Recognition of the YdaS antitoxin by a nanobody

The site on YdaS, the antitoxin of the YdaST toxin-antitoxin system of Azospirillum, poses a problem of mixed chemistry. Its helices and loops present charged side chains, small nonpolar surfaces and exposed backbone. A binder must cover the nonpolar parts while compensating each polar group for the water it displaces.

The target sequence is: MSYAFNIIERLGGTRKVARMLGAAASTVQSWKECGEIPAPRQRELLRIAKREALPLQAEDFFKDDEEDPQSGDVGATGQKDPT

The starting binder, a nanobody (VHH) of 118 residues, is: EVQLQASGGGLVQPGGSLRLSCAASGIIFSRYAFSWYRQAPGKQREVVATIYSGGDTAYQDSVEGRFTISRDMAKNTVYLQMNSLKPEDTAVYFCNAIRFRGNAADYWGQGTQVTVSS

This is the structural model for those sequences.
Amino acid sequence: MSYAFNIIERLGGTRKVARMLGAAASTVQSWKECGEIPAPRQRELLRIAKREALPLQAEDFFKDDEEDPQSGDVGATGQKDPT
Amino acid sequence: EVQLQASGGGLVQPGGSLRLSCAASGIIFSRYAFSWYRQAPGKQREVVATIYSGGDTAYQDSVEGRFTISRDMAKNTVYLQMNSLKPEDTAVYFCNAIRFRGNAADYWGQGTQVTVSS
Repeated sequence: MSYAFNIIERLGGTRKVARMLGAAASTVQSWKECGEIPAPRQRELLRIAKREALPLQAEDFFKDDEEDPQSGDVGATGQKDPT
Repeated sequence: EVQLQASGGGLVQPGGSLRLSCAASGIIFSRYAFSWYRQAPGKQREVVATIYSGGDTAYQDSVEGRFTISRDMAKNTVYLQMNSLKPEDTAVYFCNAIRFRGNAADYWGQGTQVTVSS
């Protein structure tokens, strides 16, 4: 799943994010589908998240194809699923 | 294995204080945002406070000025100092570690009960 999909769902879904931003639900839905949120809206979401104490950070908006090395969680090198 | 172990709950009178702890293992602690959430019976879970990976903090309006989230980077532990407790703070409290980028992860600790009653 893209970062845009994951962020929008974690914030409560398309309609809730649309209300937070004063945007059309179809616009927010298109971001989930294309996998990208416009930069001005990213800044607006960060401001709102800070006000509401939601754990959204600026680095969360990097595209899925901008790989971050495996987080290096202790004991998790090469591990994909702890089951 | 990633584990978030929450503790410190209990029964306290209104106006009292409690300190919750959330010890994290199996992650690079500095890379995550940490939050405390709470869920009262019959209500939706809600975020109470967040400490971001860079150390900045944010609070739900109803607890700002009463609760303080902090962390000890040497002990990989997040704290929630809860002062001036009210009956409406009664809930099960959960710690959460989350990051969306790269290997996105969303880890939850077990709940710890906080009860505020006279």

Every structure and every verdict on binding here comes from computation, and none from experiment. Residues are numbered sequentially along each chain, without an antibody numbering scheme. Each trial makes a mutation in the incumbent, the best binder so far, and is judged against it.

Trial 1. R31S is expected to have no effect on affinity. The binder's Arg31, in CDR1, only grazes the target's Gln70 and Ser71, and the serine that replaces it finds no lasting partner. The long cationic side chain apparently contributes little in this pose, so little is lost by shortening it. The incumbent keeps Arg31.

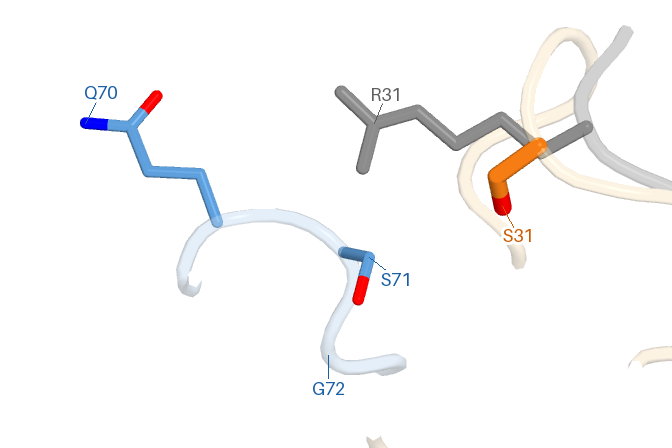
R31S is shown with target Gln70, Ser71 and Gly72, the old side chain in gray, the new one in orange and the target residues in blue. The close-ups each come from a single predicted structure, whose polar contacts are dashed; the description keeps to bonds found in a majority of the models.

Trial 2. Variant S53R gives predicted parity in affinity. Ser53 of CDR2 hydrogen-bonds to the target's Gln57 and Glu59. Arginine preserves the backbone bond to Gln57 and trades the side-chain hydrogen bonds for a salt bridge with Glu59. Elsewhere, CDR3 gains contact with target Asn6 and Asp60 but loses packing on Glu59, and binder Tyr52 leaves target Lys50. The exchanges seem to cancel, and Ser53 stays.

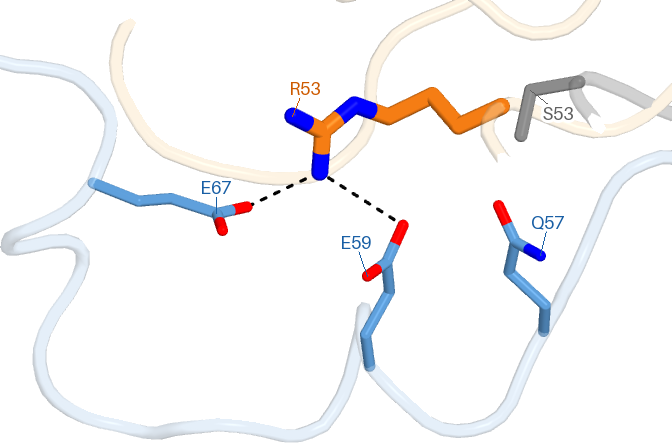
S53R is shown with target Gln57, Glu59 and Glu67.

Trial 3. The binder bearing T50M is predicted to stick to the target less well than the incumbent. Thr50 of CDR2 does two jobs, hydrogen-bonding to the backbone of target Ala53 and resting against target Pro55. With methionine, the complex cannot be modelled reliably. The likely trouble is that methionine lacks a hydroxyl and needs more room than threonine. The mutation is dropped.

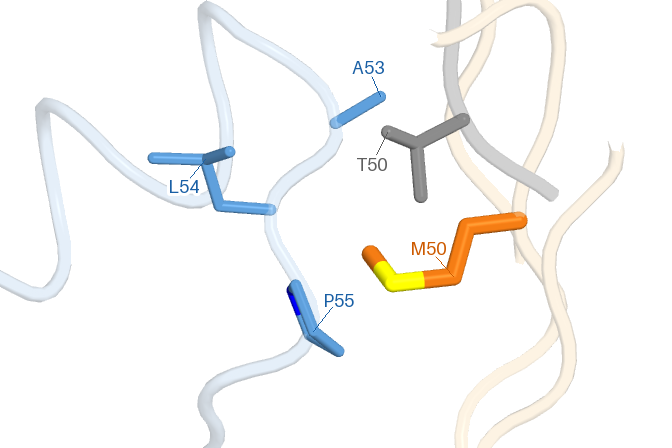
T50M is shown with target Ala53, Leu54 and Pro55.

Trial 4. The binder is altered by T50E, and its modelled grip is greatly loosened. Again no dependable arrangement replaces the threonine's contacts with target Ala53 and Pro55. Glutamate, like methionine, is longer than threonine, and it also brings a charge toward a proline ring and backbone carbonyls that cannot neutralize it. The cost of desolvating that charge may explain the larger penalty. Thr50 is retained.

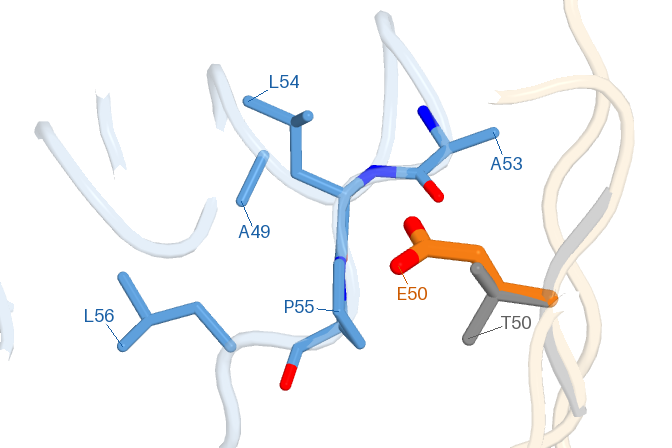
T50E, laid onto the earlier design's pose, is shown with target Ala53, Leu54 and Pro55.

Trial 5. The binder bearing D106E is computed to engage the target about as tightly as the incumbent does. Asp106 of CDR3 forms a salt bridge with the target's Arg10, which projects from a helix. Glutamate keeps the bridge and adds some packing against the same arginine. A flexible ion pair can evidently accommodate an extra methylene without profiting from it, and Asp106 remains.

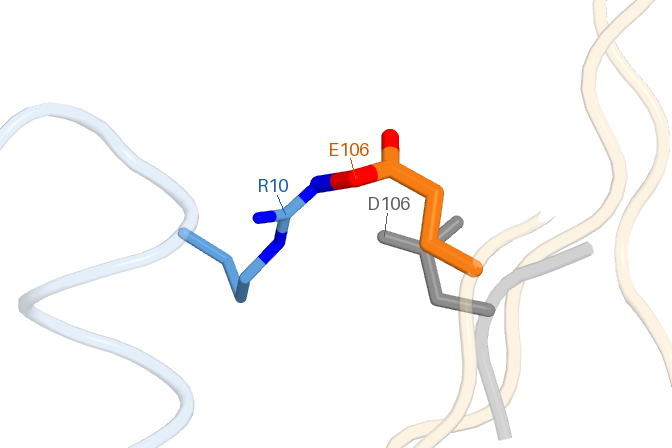
D106E is shown with target Arg10.

Trial 6. The predicted effect of S35Y on affinity is strongly detrimental. Ser35 of CDR1 makes only glancing contact with target Pro55, and the tyrosine variant has no well-defined placement on the target. A light contact need not mean that there is space to fill. The serine probably lies where the two surfaces approach too closely to admit an aromatic ring, and it is kept.

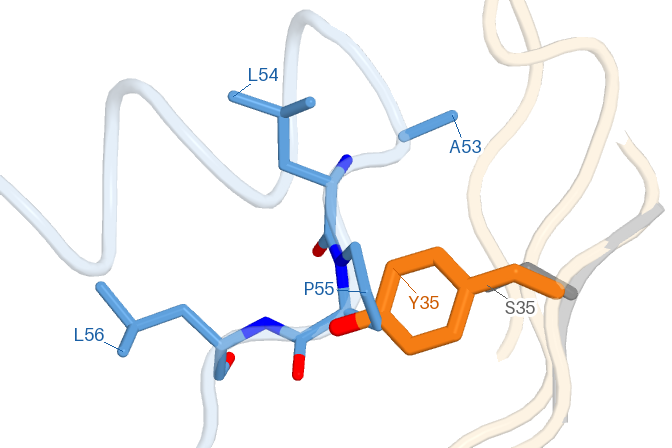
S35Y, laid onto the earlier design's pose, is shown with target Ala53, Leu54, Pro55 and Leu56.

Trial 7. Variant R101G brings a predicted gain in affinity. Arg101 of CDR3 lies against the target's Glu59 and Asp68 and forms a salt bridge with the latter. Glycine gives these up, and its backbone instead hydrogen-bonds to target Asn6 and to the backbone of target Asp60. The pose shifts, bringing binder Ala33 onto target Pro55 and binder Ala104 onto Asn6. Removing the side chain plausibly lets the loop settle closer, a fit worth more than an ion pair that competes with water. This variant becomes the incumbent.

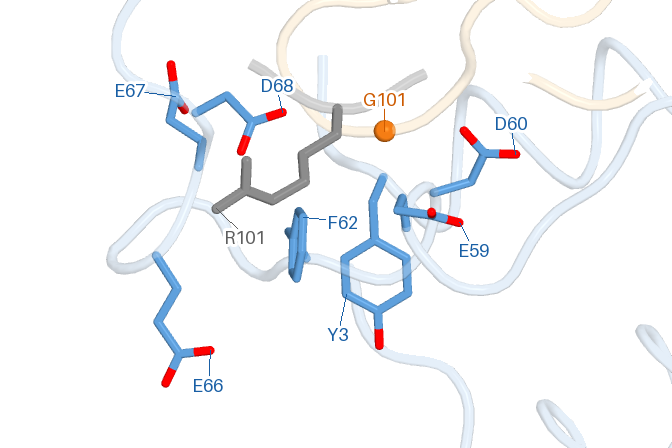
R101G is shown with target residues including Glu59, Asp60 and Asp68.

Trial 8. With Y52T, the binder is expected to adhere far less well than the incumbent. Tyr52 of CDR2 spreads across the target's Lys50, Pro55, Leu56 and Gln57 and hydrogen-bonds to the backbone of its Leu54. The threonine variant yields no trustworthy complex. Although threonine has a hydroxyl, it is presumably too short to deliver it to the same place, and it has no ring to cover the loop. Tyr52 stays.

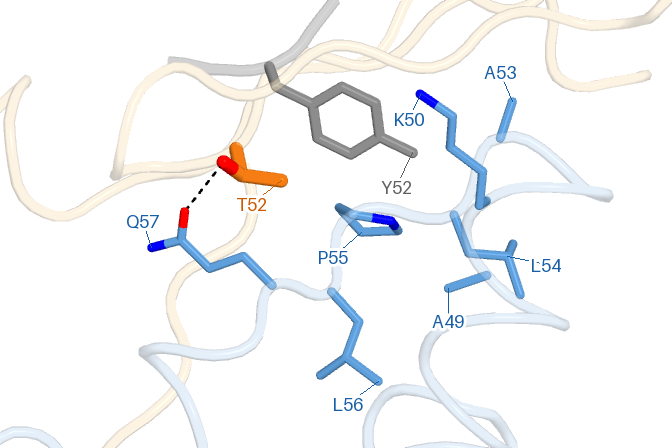
Y52T is shown with target Lys50, Leu54, Pro55, Leu56 and Gln57.

Trial 9. The mutation Y52W greatly loosens the binder's predicted grip. This variant also cannot be positioned with confidence, so its contacts are unknown. Tryptophan offers an aromatic face, but it is bulkier and its hydrogen-bond donor points in a different direction. Taken with the threonine result, this suggests that the target loop around Leu54 and Pro55 suits tyrosine's particular combination of ring and terminal hydroxyl. The incumbent stands.

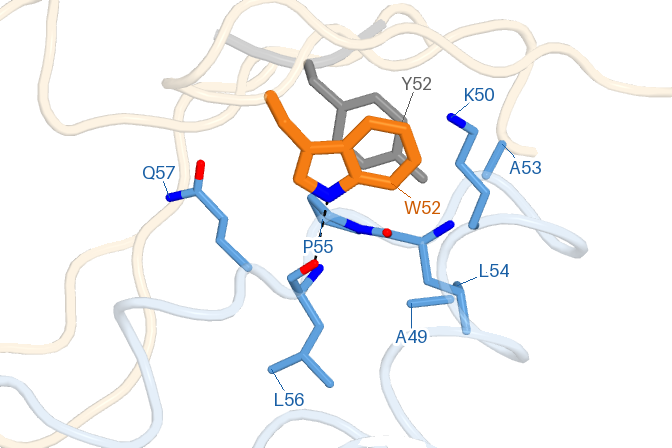
Y52W is shown with target Lys50, Leu54, Pro55, Leu56 and Gln57.

Trial 10. The binder bearing Y59F is modelled to hold the target about as tightly as the incumbent does. At this CDR2 position, tyrosine and phenylalanine alike only brush the target's Arg51 and Ala53. The pose shifts, but the lost hydroxyl had no evident partner on the target, which probably explains the indifference. The mutation is not carried forward.

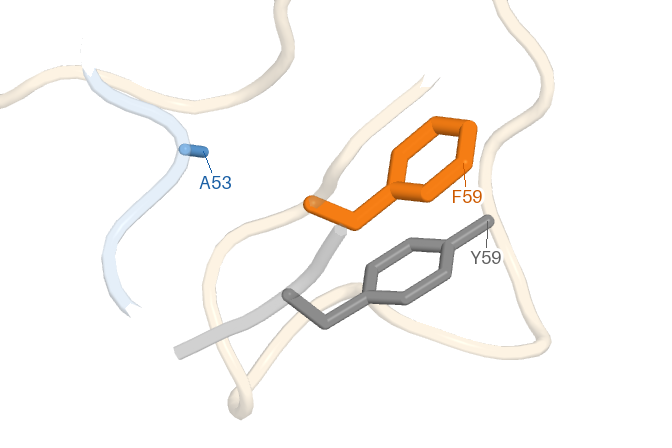
Y59F is shown with target Ala53.

Trial 11. The computed effect of N103G on affinity is detrimental. Asn103 of CDR3 has no persistent contact with the target, and glycine merely skims the target's Asn6 and Arg10. The larger changes occur nearby as the pose moves. Binder Phe100 leaves target Ile7 and Arg10, and binder Ala33 leaves target Pro55. New packing of Phe100 on target Glu59 and a backbone hydrogen bond from binder Gly101 to target Asp60 appear insufficient to compensate. Asn103 may help to shape the loop in a way that flexible glycine cannot, and it is retained.

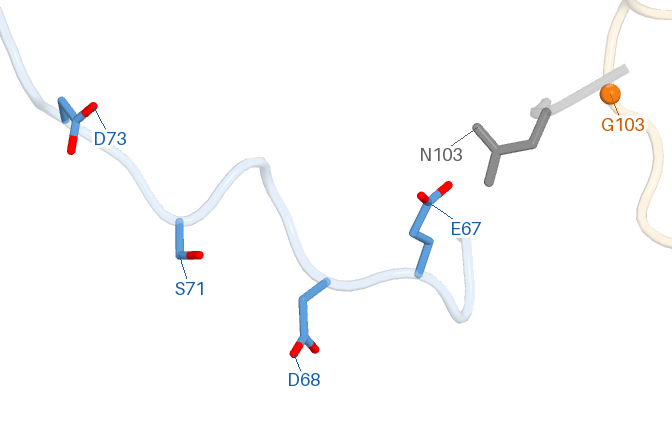
N103G is shown with target Glu67, Asp68, Ser71 and Asp73.

Trial 12. Variant G102K leaves predicted affinity about level. Gly102 of CDR3 is in marginal contact with the target's Met1, Tyr3 and Asn6. Lysine makes similarly faint contact with target Met1, Asn6, Asp64 and Asp65, while binder Arg31 picks up packing on target Pro69. No salt bridge forms with either aspartate, so the added charge probably remains in solvent. The incumbent keeps Gly102.

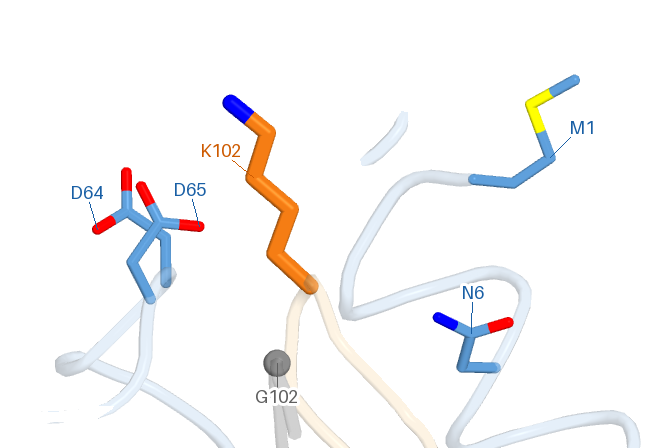
G102K is shown with target Met1, Asn6, Asp64 and Asp65.

Trial 13. The binder bearing F100L is predicted to stick better than the incumbent. Phe100 of CDR3 sits among the target's Ile7, Arg10, Leu56 and Asp60, with its backbone hydrogen-bonded to Asp60. Leucine keeps all of this except the contact with Leu56. Meanwhile the binder's Tyr37 and Asn96 recover hydrogen bonds to Arg10 that were present in the starting design. The smaller nonpolar side chain may allow the arginine to settle among these polar partners. F100L joins R101G in the incumbent.

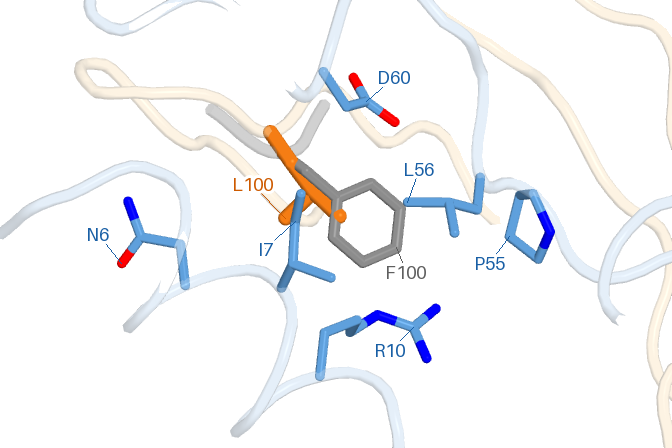
F100L is shown with target Ile7, Arg10, Leu56 and Asp60.

Trial 14. The binder is altered by A33P, and its computed grip is much weakened. In the incumbent, Ala33 of CDR1 is only lightly in touch with the target's Pro55 and Gln57. Proline meets Pro55 more fully, but the pose shifts. Binder Tyr37 and Asn96 lose their hydrogen bonds to target Arg10, and binder Ser53 loses its bond to target Glu59. Proline restricts the backbone and removes an amide hydrogen, so the local packing may come at the price of misaligning the wider interface. Ala33 stays.

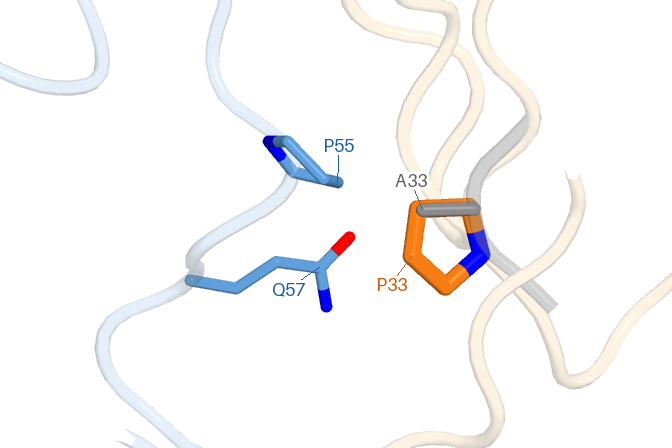
A33P is shown with target Pro55 and Gln57, with the old binder laid onto the new pose.

Trial 15. The binder bearing I98L is expected to engage the target more tightly than the incumbent does. Both isomers lie against the target's Arg10 and Pro55 from this CDR3 position, so the contacts alone do not explain the gain. Moving the branch one carbon away from the backbone may improve the fit or ease strain. I98L is carried forward.

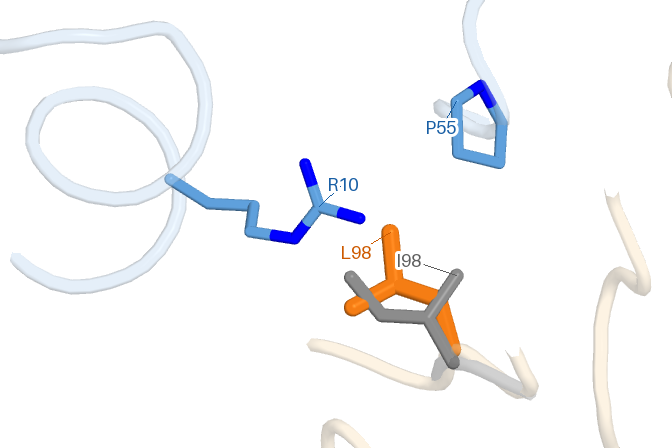
I98L is shown with target Arg10 and Pro55, with the old binder laid onto the new pose.

Trial 16. The modelled effect of L98G on affinity is severely detrimental. Where Leu98 of CDR3 presses against target Arg10 and Pro55, glycine scarcely reaches Arg10 and Gln57. Binder Tyr37 and Asn96 lose their hydrogen bonds to Arg10, although binder Tyr52 regains contact with target Leu56. The leucine seems both to fill space and to brace the arginine for its polar contacts. The mutation is rejected.

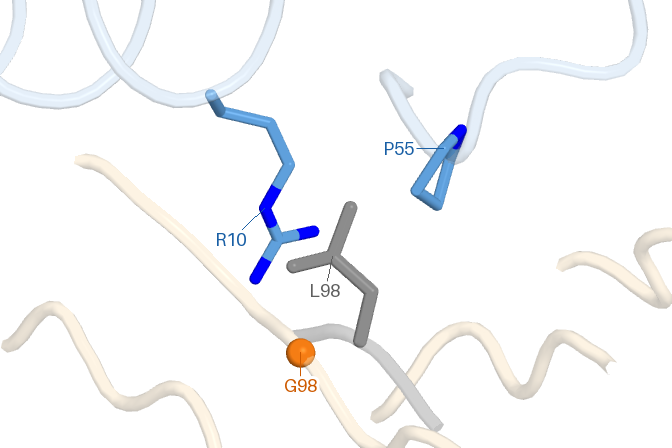
L98G is shown with target Arg10 and Pro55.

The best design overall is the incumbent from trial 15, which carries I98L, F100L and R101G, all in CDR3. It is predicted to bind far better than the starting nanobody, and its interface is modelled with confidence.

Its sequence is: EVQLQASGGGLVQPGGSLRLSCAASGIIFSRYAFSWYRQAPGKQREVVATIYSGGDTAYQDSVEGRFTISRDMAKNTVYLQMNSLKPEDTAVYFCNALRLGGNAADYWGQGTQVTVSS

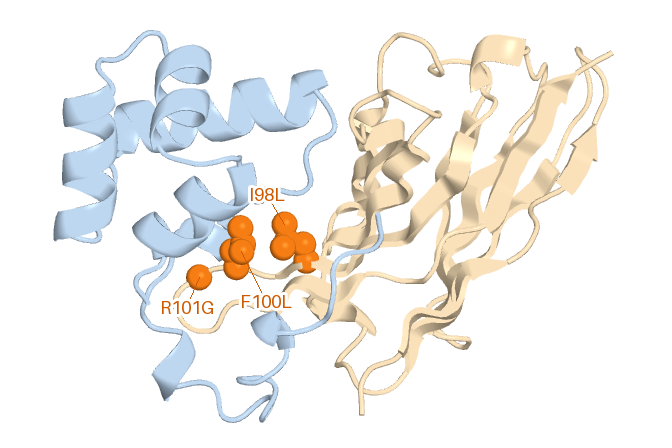
The whole final complex is shown with the target in pale blue, the binder in pale orange and the side chains that differ from the start as orange spheres.

The predictions favor a binder organized around two features of the target, the loop containing Pro55 and the helix bearing Arg10. At the loop, they favor side chains that combine packing with a hydrogen bond to the target's backbone: a compact threonine at binder position 50 and a tyrosine at 52. Small residues suit binder positions 33 and 35. Binder position 53 accepts serine or arginine opposite target Gln57 and Glu59, and binder Asp56, which no trial tests, pairs with target Lys50.

At the helix, the predictions favor leucines at binder positions 98 and 100 against target Arg10, with hydrogen bonds to it from binder Tyr37 and Asn96 and a carboxylate of either length at 106. Glycine is preferred to arginine at binder position 101, where the backbone itself bonds to target Asn6 and Asp60.

The changes to avoid in the binder, on this computed evidence, are long side chains at 50, threonine or tryptophan at 52, a bulky ring at 35, proline at 33, and glycine at 98 or 103. The substitutions tried at the peripheral positions 31, 59 and 102 make little predicted difference. Close fit around the target's Arg10 and Pro55, with the surrounding hydrogen bonds intact, appears to matter more than added size or charge.